# Side-chain replacements in a minibinder against KhpA

The target is the bacterial RNA-binding protein KhpA.

Target sequence: MAQESDVAFLEYVVKALVDAPDDVKINRTVDEMGVLLTLSISPVDMGKVIGRSGNTAKAIRTLLRVVGMKNNARVNLKINEPEGGTRPERSATKSVDEAMEDLKI

Starting binder sequence: QRIRLYPMYLSDNPEVFLEAFRMLGPEDMRRAVRELREDLPSVEVSEEERERIARRARPVDVLDLRSGDERLILVFDKDGRAAIFEIN

Modelled complex:
């Protein structure tokens, strides 16, 4: 149970973000790089997990890394991308000024 | 006192991330917020600007994390935008 706290954490977050929580599947494997969690979700939910410019997925990966530190494990996340999915590409790194406009300050 | 702001986007459902941070417990929550900050641009802001931004994050919530001389405040607004304030 403690070794699989990474799975429980990822499952909680992803199921709460998606519209089809019953389609969420997580496989956990261990290799020379550490623990790999492979996430599969409904294609309709891909955008909710990836987020704009991948920022939601980046945040999830950061939280998982912290969860893994409790077990001295490097936890990595792979998100299976279904065939035919489409995401708009974002260009150019935002400056701090542009990011502050997003916060309406 | 110096205040740095690290704006970011988390999710269209920021309450999930608020709860996710709380599940870590206080020590790991602070570590997670520090790591989220590492890749973000930042700007120095006044206390008035900080208060205005934090007020806008209501009614979602605010995570106020303190360790020694460092205080990190994570705020969420209902549109999925978030910010980390670093106060030294």
């Amino acid at each position: 149970m403690a070794q699989e706290s990474d799975v429980a954490f990822l499952e909680y977050v992803v199921k709460a973000l998606v519209d089809a929580p019953d389609d969420v599947k997580i496989n956990r494997t261990v290799d020379e790089m550490g623990v790999l969690l492979t996430l599969s979700i409904s294609p309709v939910d891909m955008g909710k997990v990836i987020g704009r410019s991948g920022n939601t997925a980046k945040a999830i990966r950061t939280l998982l890394r912290v969860v893994g530190m409790k077990n001295n494990a490097r936890v990595n996340l792979k998100i299976n991308e279904p065939e035919g999915g489409t995401r708009p590409e974002r260009s150019a790194t935002k400056s701090v000024d542009e990011a502050m406009e997003d916060l309406k300050i | 006192q110096r205040i740095r702001l690290y704006p970011m986007y988390l999710s269209d459902n920021p309450e999930v991330f608020l709860e996710a941070f709380r599940m870590l417990g206080p020590e790991d929550m602070r570590r997670a917020v520090r790591e989220l900050r590492e890749d973000l641009p930042s700007v120095e802001v006044s206390e008035e600007e900080r208060e205005r931004i934090a007020r806008r994050a209501r009614p979602v919530d605010v995570l106020d994390l303190r360790s020694g001389d460092e205080r990190l405040i994570l705020v969420f607004d209902k549109d999925g935008r978030a910010a980390i304030f670093e106060i030294n």

All structures and binding outcomes described here are computed predictions, and none has been measured.

## The binder's first strand and the loop after it

Binder Leu5, in the first strand, rests against target Met100. Does Leu5Val reduce how well the binder holds onto the target?

No, the predicted hold is about the same, so the starting design remains the baseline, the best design so far. Valine only grazes target Leu103, while binder Pro7 picks up the contact with Met100, which may make up for the shorter side chain.

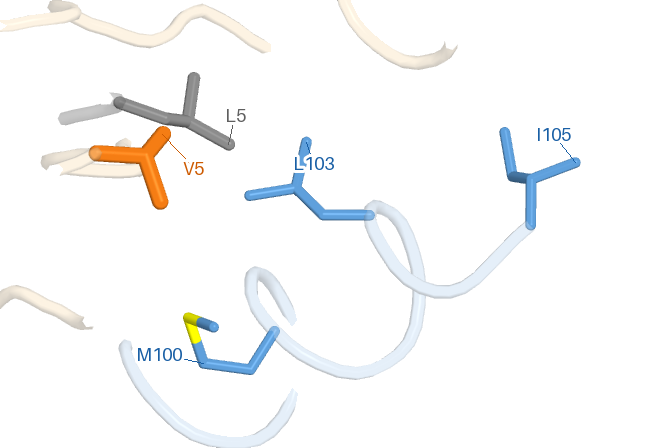
Leu5Val with target Met100, Leu103 and Ile105, showing the old side chain in gray, the new one in orange and target residues in blue. These views use one predicted model apiece and draw its polar contacts as dashes; the description keeps to bonds found in a majority of the models.

In the following loop, the backbone of binder Leu10 forms a hydrogen bond with target Thr56. What happens to affinity when Leu10Asp is introduced?

Predicted affinity falls sharply, and the variant is set aside. Aspartate forms a salt bridge with target Arg52, but the bond to Thr56 disappears and binder Tyr9 shifts from target Arg52 to Asn55. The loop may need leucine's nonpolar bulk to sit well against the target.

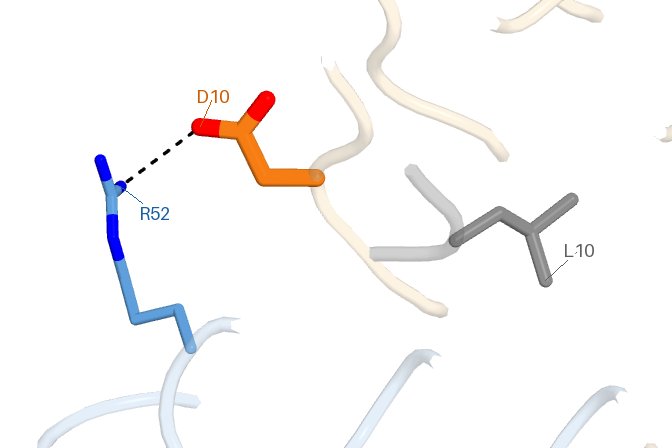
Leu10Asp with target Arg52, the old binder superimposed on the new pose.

## The binder's second and third helices

The binder's own Arg52, in its third helix, lies against target Ile105. Is binding tighter, looser or the same with Arg52Tyr?

About the same in the prediction, and the baseline stays. Tyrosine just brushes target Lys104, and binder Asp39 gains contact with target Lys58. The arginine's contact with the end of the target chain seems dispensable.

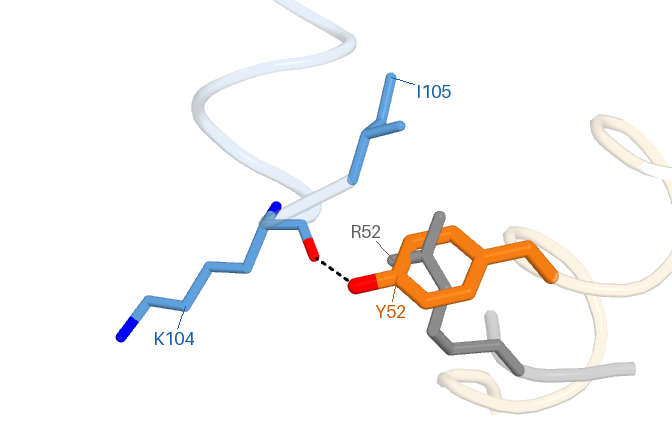
Binder replacement Arg52Tyr with target Lys104 and Ile105.

Binder Asp28, in the second helix, touches target Val66 and Lys70 and forms a salt bridge with the lysine. How does Asp28Glu alter the way the binder recognises the target?

Modelled recognition is essentially unchanged, so aspartate stays. The longer glutamate still touches both residues but loses the salt bridge, suggesting that this charge pair contributes little.

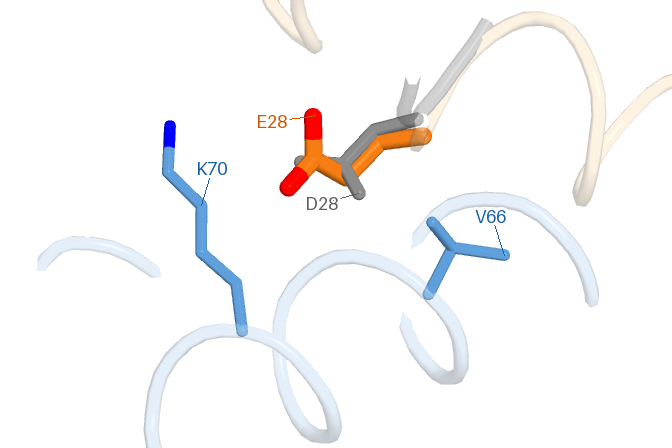
Asp28Glu with target Val66 and Lys70.

Back in the third helix, binder Ile53 sits against target Ile105. Does Ile53Val weaken the interaction?

No, the computed interaction is essentially unaffected, and the baseline stands. Valine touches target Leu103 as well as Ile105. Binder Leu5 moves from target Met100 to Leu103, and binder Arg31 leaves target Val66. The nonpolar patch around position 53 appears able to rearrange around a slightly smaller side chain.

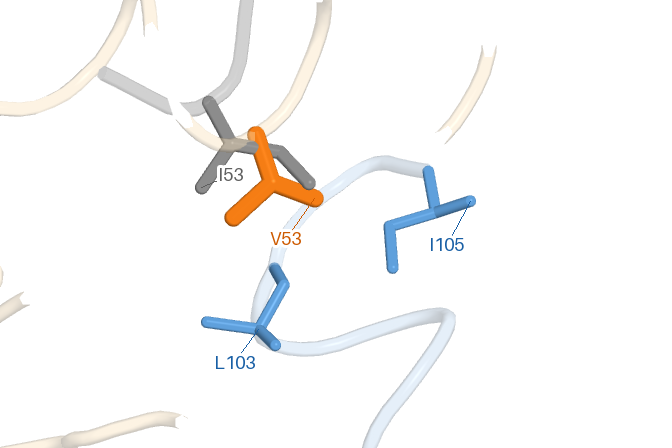
Ile53Val with target Leu103 and Ile105.

## The binder surface facing the target's helices

Binder Asn13, in the loop before the first helix, makes only glancing contact with target Ala16 and Leu17. What's the verdict on Asn13Lys?

Favourable: predicted binding improves, and this variant becomes the baseline. Lysine forms a hydrogen bond with the backbone of target Ala16 and lies along Leu17. Its length probably helps, offering a nonpolar stem to the leucine and an amino group to the backbone. Elsewhere, binder Leu36 exchanges target Thr62 for packing and a backbone hydrogen bond with Lys58, and binder Arg81 gains a salt bridge with target Asp102, so the benefit may not be wholly local.

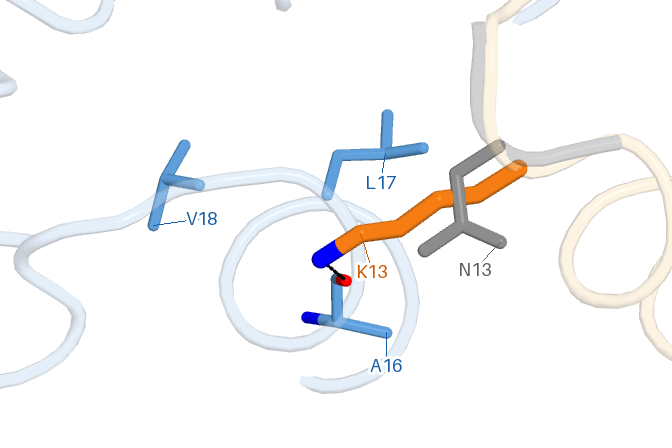
Asn13Lys with target Ala16, Leu17 and Val18.

Binder Glu35, in the second helix, forms a salt bridge with target Arg65. Does Glu35Leu loosen the binder's hold?

No, the expected hold is much the same, and the replacement is not kept. Leucine lies against target Arg65 and Met69. Nonpolar contact with the arginine's stem and the methionine plausibly offsets the lost charge pair.

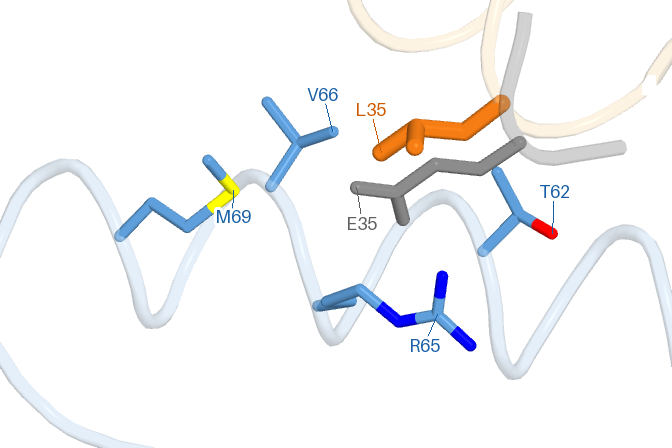
Glu35Leu with target Thr62, Arg65, Val66 and Met69.

Next along that helix, binder Leu36 touches target Lys58 and Ala59, with a backbone hydrogen bond to the lysine. What happens to affinity with Leu36Val?

Computed affinity falls, so leucine stays. Valine loses those contacts and touches target Thr62 instead, while binder Arg81 takes over from Ile53 against target Leu103. Valine is shorter and branches next to the backbone, so it probably reaches less far and suits the helix less well.

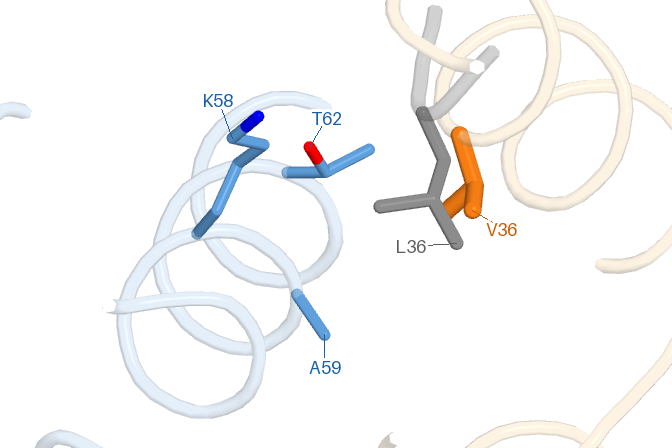
Leu36Val with target Lys58, Ala59 and Thr62.

Binder Val16, in the first helix, nestles among target Val13, Ala16 and Leu17. Does Val16Tyr make binding tighter, looser or the same?

Much looser, by prediction, and the variant is dropped. Of those partners, tyrosine keeps only Ala16. Among other shifts, binder Arg81 loses its salt bridge with target Asp102. The likely explanation is that a large ring with a polar tip cannot fit the compact nonpolar site that holds valine.

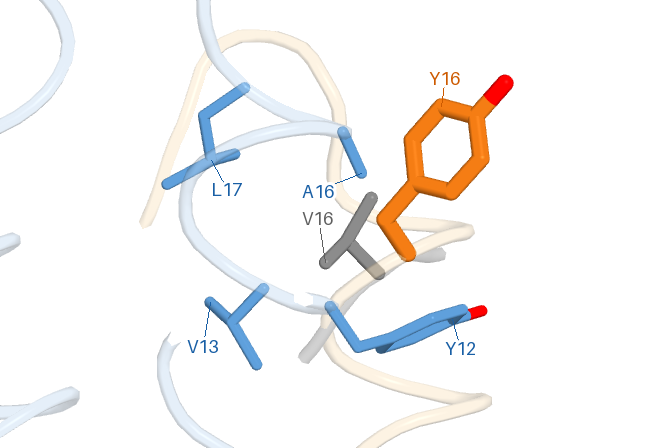
Val16Tyr with target Tyr12, Val13, Ala16 and Leu17.

Further along the first helix, binder Phe21 leans on target Leu63. How does Phe21Leu alter recognition of the target?

Predicted recognition hardly changes, and the baseline stays. Leucine only skims Leu63. Binder Leu24 leaves target Leu63 and Val66 for Phe9, which binder Met23 releases, and binder Leu36 reaches target Thr62. This repacking may compensate for the missing ring.

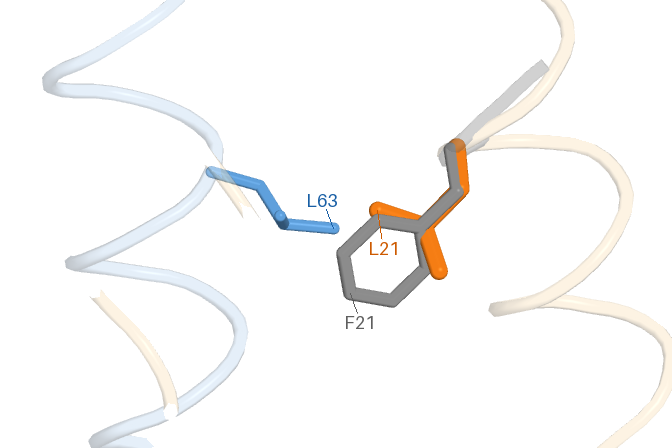
Phe21Leu with target Leu63.

## Binder positions outside the main contact surface

Binder Asp77, in the third strand, has no lasting contact with the target. Does Asp77Gly weaken the interaction?

No, the modelled interaction tightens, and Asp77Gly joins Asn13Lys in the baseline. Glycine has no lasting contact either. Elsewhere, binder Tyr9 meets target Gly51, and binder Glu38 gains a backbone hydrogen bond with target Lys58. However, binder Pro41 leaves target Val96, and binder Arg81 nears the like charge of target Arg52. These mixed changes do not clearly explain the gain.

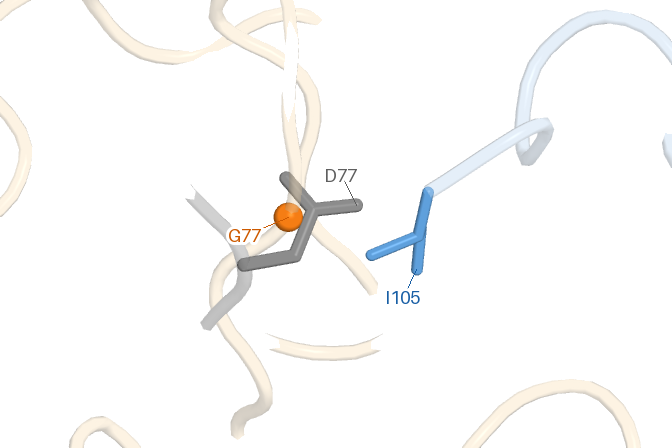
Asp77Gly with target Ile105.

Binder Ser46, in the loop before the third helix, also lacks a regular partner on the target. What's the verdict on Ser46Thr?

Neutral: predicted binding is about the same, and serine stays. Threonine finds no partner either, so its extra methyl group probably has little bearing on the interface.

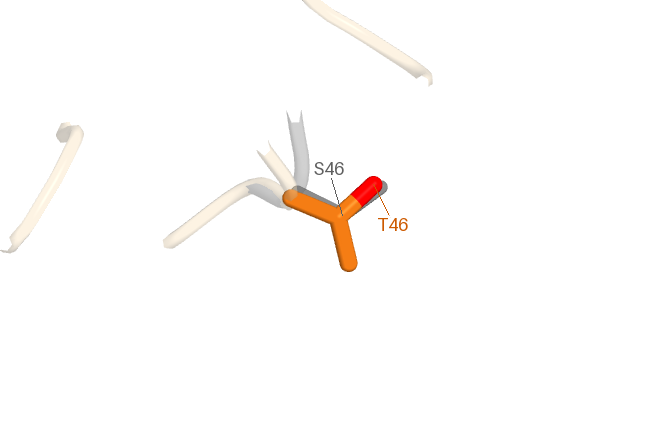
Ser46Thr, with the old binder superimposed on the new pose and no target residue near enough to draw.

Binder Ala82, in the fourth strand, lightly brushes target Leu103. Does Ala82Val reduce the binder's hold on the target?

No, the computed hold is about equal, and the baseline is retained. Valine makes no consistent target contact. Changes elsewhere may cancel out: for example, binder Glu19 gains a hydrogen bond with target Tyr12, while binder Glu38 loses its bond with target Lys58.

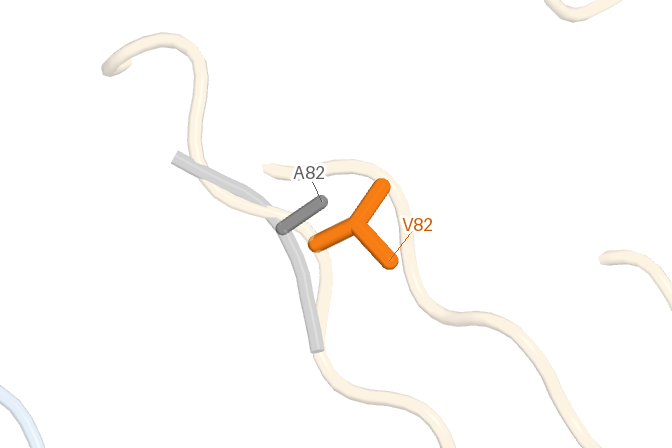
Ala82Val, with no target residue near enough to draw.

What happens to affinity when the same binder alanine, just within reach of target Leu103, undergoes the replacement Ala82Ile?

Predicted affinity holds steady, and alanine stays. Isoleucine still only grazes Leu103, while binder Pro41 regains target Val96 and binder Tyr9 leaves target Gly51. Together, the valine and isoleucine variants suggest that this position accepts extra bulk without pressing it against the target.

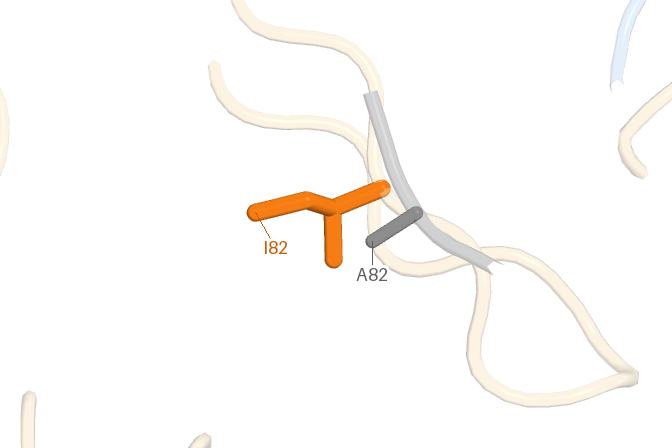
Ala82Ile, with no target residue close enough to show.

Binder Leu18 belongs to the first helix but makes no sustained contact with the target. Is binding tighter, looser or the same with Leu18Ala?

Tighter, according to the prediction, and Leu18Ala is carried into the baseline. Alanine makes no sustained contact either, but binder Glu19 gains a hydrogen bond with target Tyr12, binder Leu40 meets target Lys58, and binder Tyr9 leaves target Gly51. The effect appears indirect, perhaps because a small, helix-friendly residue lets the helix settle differently.

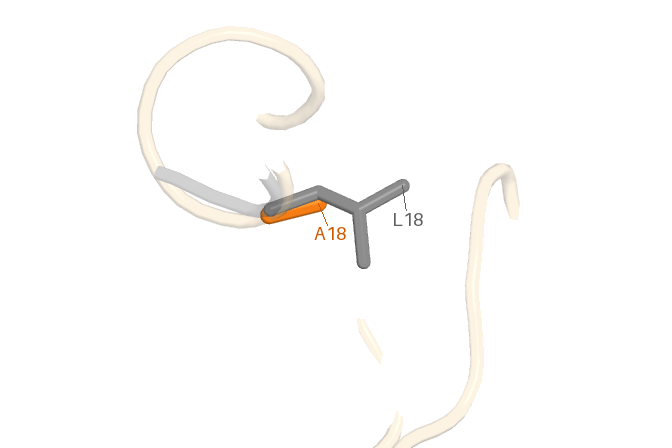
Leu18Ala, with no target residue near enough to appear.

## The binder's first loop and third helix

In the current baseline, binder Asp12, in the loop before the first helix, forms a salt bridge with target Lys48. How does Asp12Glu alter recognition?

Computed recognition is about the same, and aspartate stays. Glutamate keeps the negative charge but has only marginal contact with Lys48, which suggests that the salt bridge is not a major support.

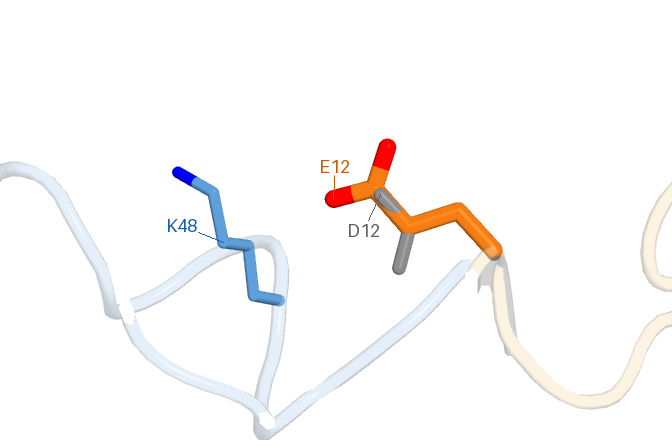
Asp12Glu with target Lys48.

Binder Arg56, in the third helix, now scarcely reaches target Ile105. Does Arg56Asn weaken the interaction?

No, the predicted interaction is essentially unaffected, and the baseline stands. Asparagine forms a hydrogen bond with the backbone of Ile105. At the very end of the target chain, such a bond may do little more than replace one with water.

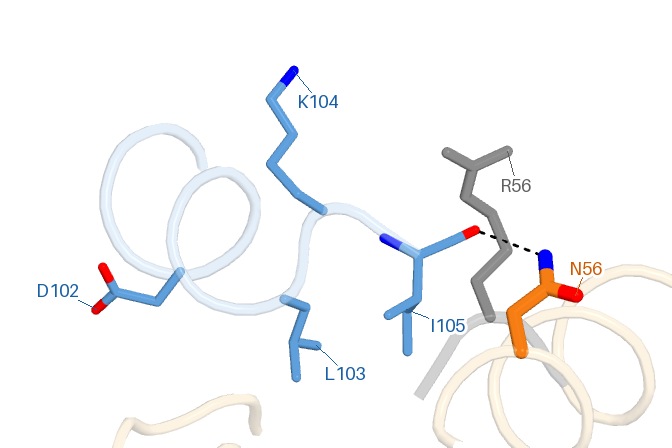
Arg56Asn with target Asp102, Leu103, Lys104 and Ile105.

Binder Leu10, in the loop after the first strand, still has its backbone hydrogen bond with target Thr56. What's the verdict on Leu10Ala?

Unfavourable, with far weaker predicted binding, so leucine stays. Alanine keeps the bond to Thr56, but binder Met8 leaves target Asn55, and binder Glu38 and Leu40 lose target Lys58. Binder Tyr9 and Ala32 gain target Gly51 and Val66, respectively. Since aspartate and alanine both fare poorly, leucine's bulk probably supports the loop, although its own target contacts do not show how.

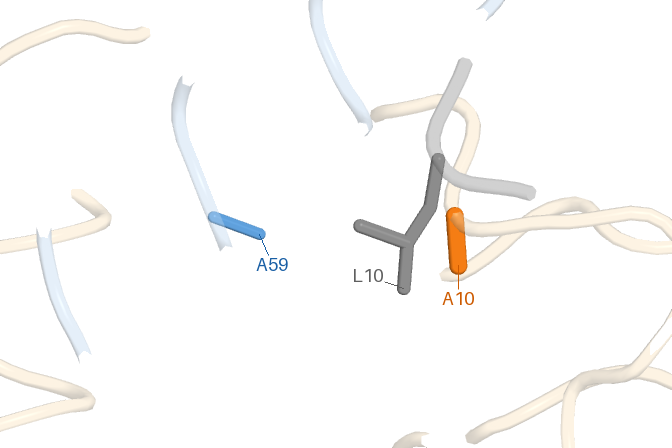
Leu10Ala with target Ala59.

## The interface as a whole

The best design overall is Asn13Lys/Leu18Ala/Asp77Gly. It ranks far above the starting design in predicted binding, and its interface is modelled with confidence.

Its sequence: QRIRLYPMYLSDKPEVFAEAFRMLGPEDMRRAVRELREDLPSVEVSEEERERIARRARPVDVLDLRSGDERLILVFGKDGRAAIFEIN

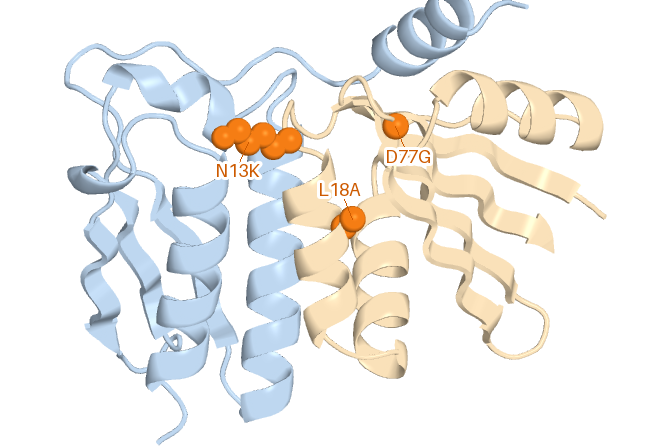
The whole final complex, with the target in pale blue, the binder in pale orange and the side chains that differ from the start as orange spheres.

What does this target want from a binder?

The predictions favour well-fitted nonpolar side chains against the target's helices: a compact valine at binder position 16 for target Val13, Ala16 and Leu17, and a leucine at position 36 for target Lys58 and Ala59. They also strongly favour keeping binder Leu10, beside target Thr56. Binder Phe17, Ala20, Met23 and Leu24 extend the modelled nonpolar surface, although no variant tests them.

Around this core, the predictions favour lysine at binder position 13, long enough to reach the backbone of target Ala16, along with alanine at 18 and glycine at 77, which seem to act indirectly. Binder positions 5, 21, 46, 52, 53, 56 and 82 tolerate the replacements tried, and the salt bridges at 12, 28 and 35 each appear individually dispensable. The changes to avoid, by these predictions, are a small or acidic residue at binder position 10, a bulky ring at 16, and a shorter side chain branching next to the backbone at 36.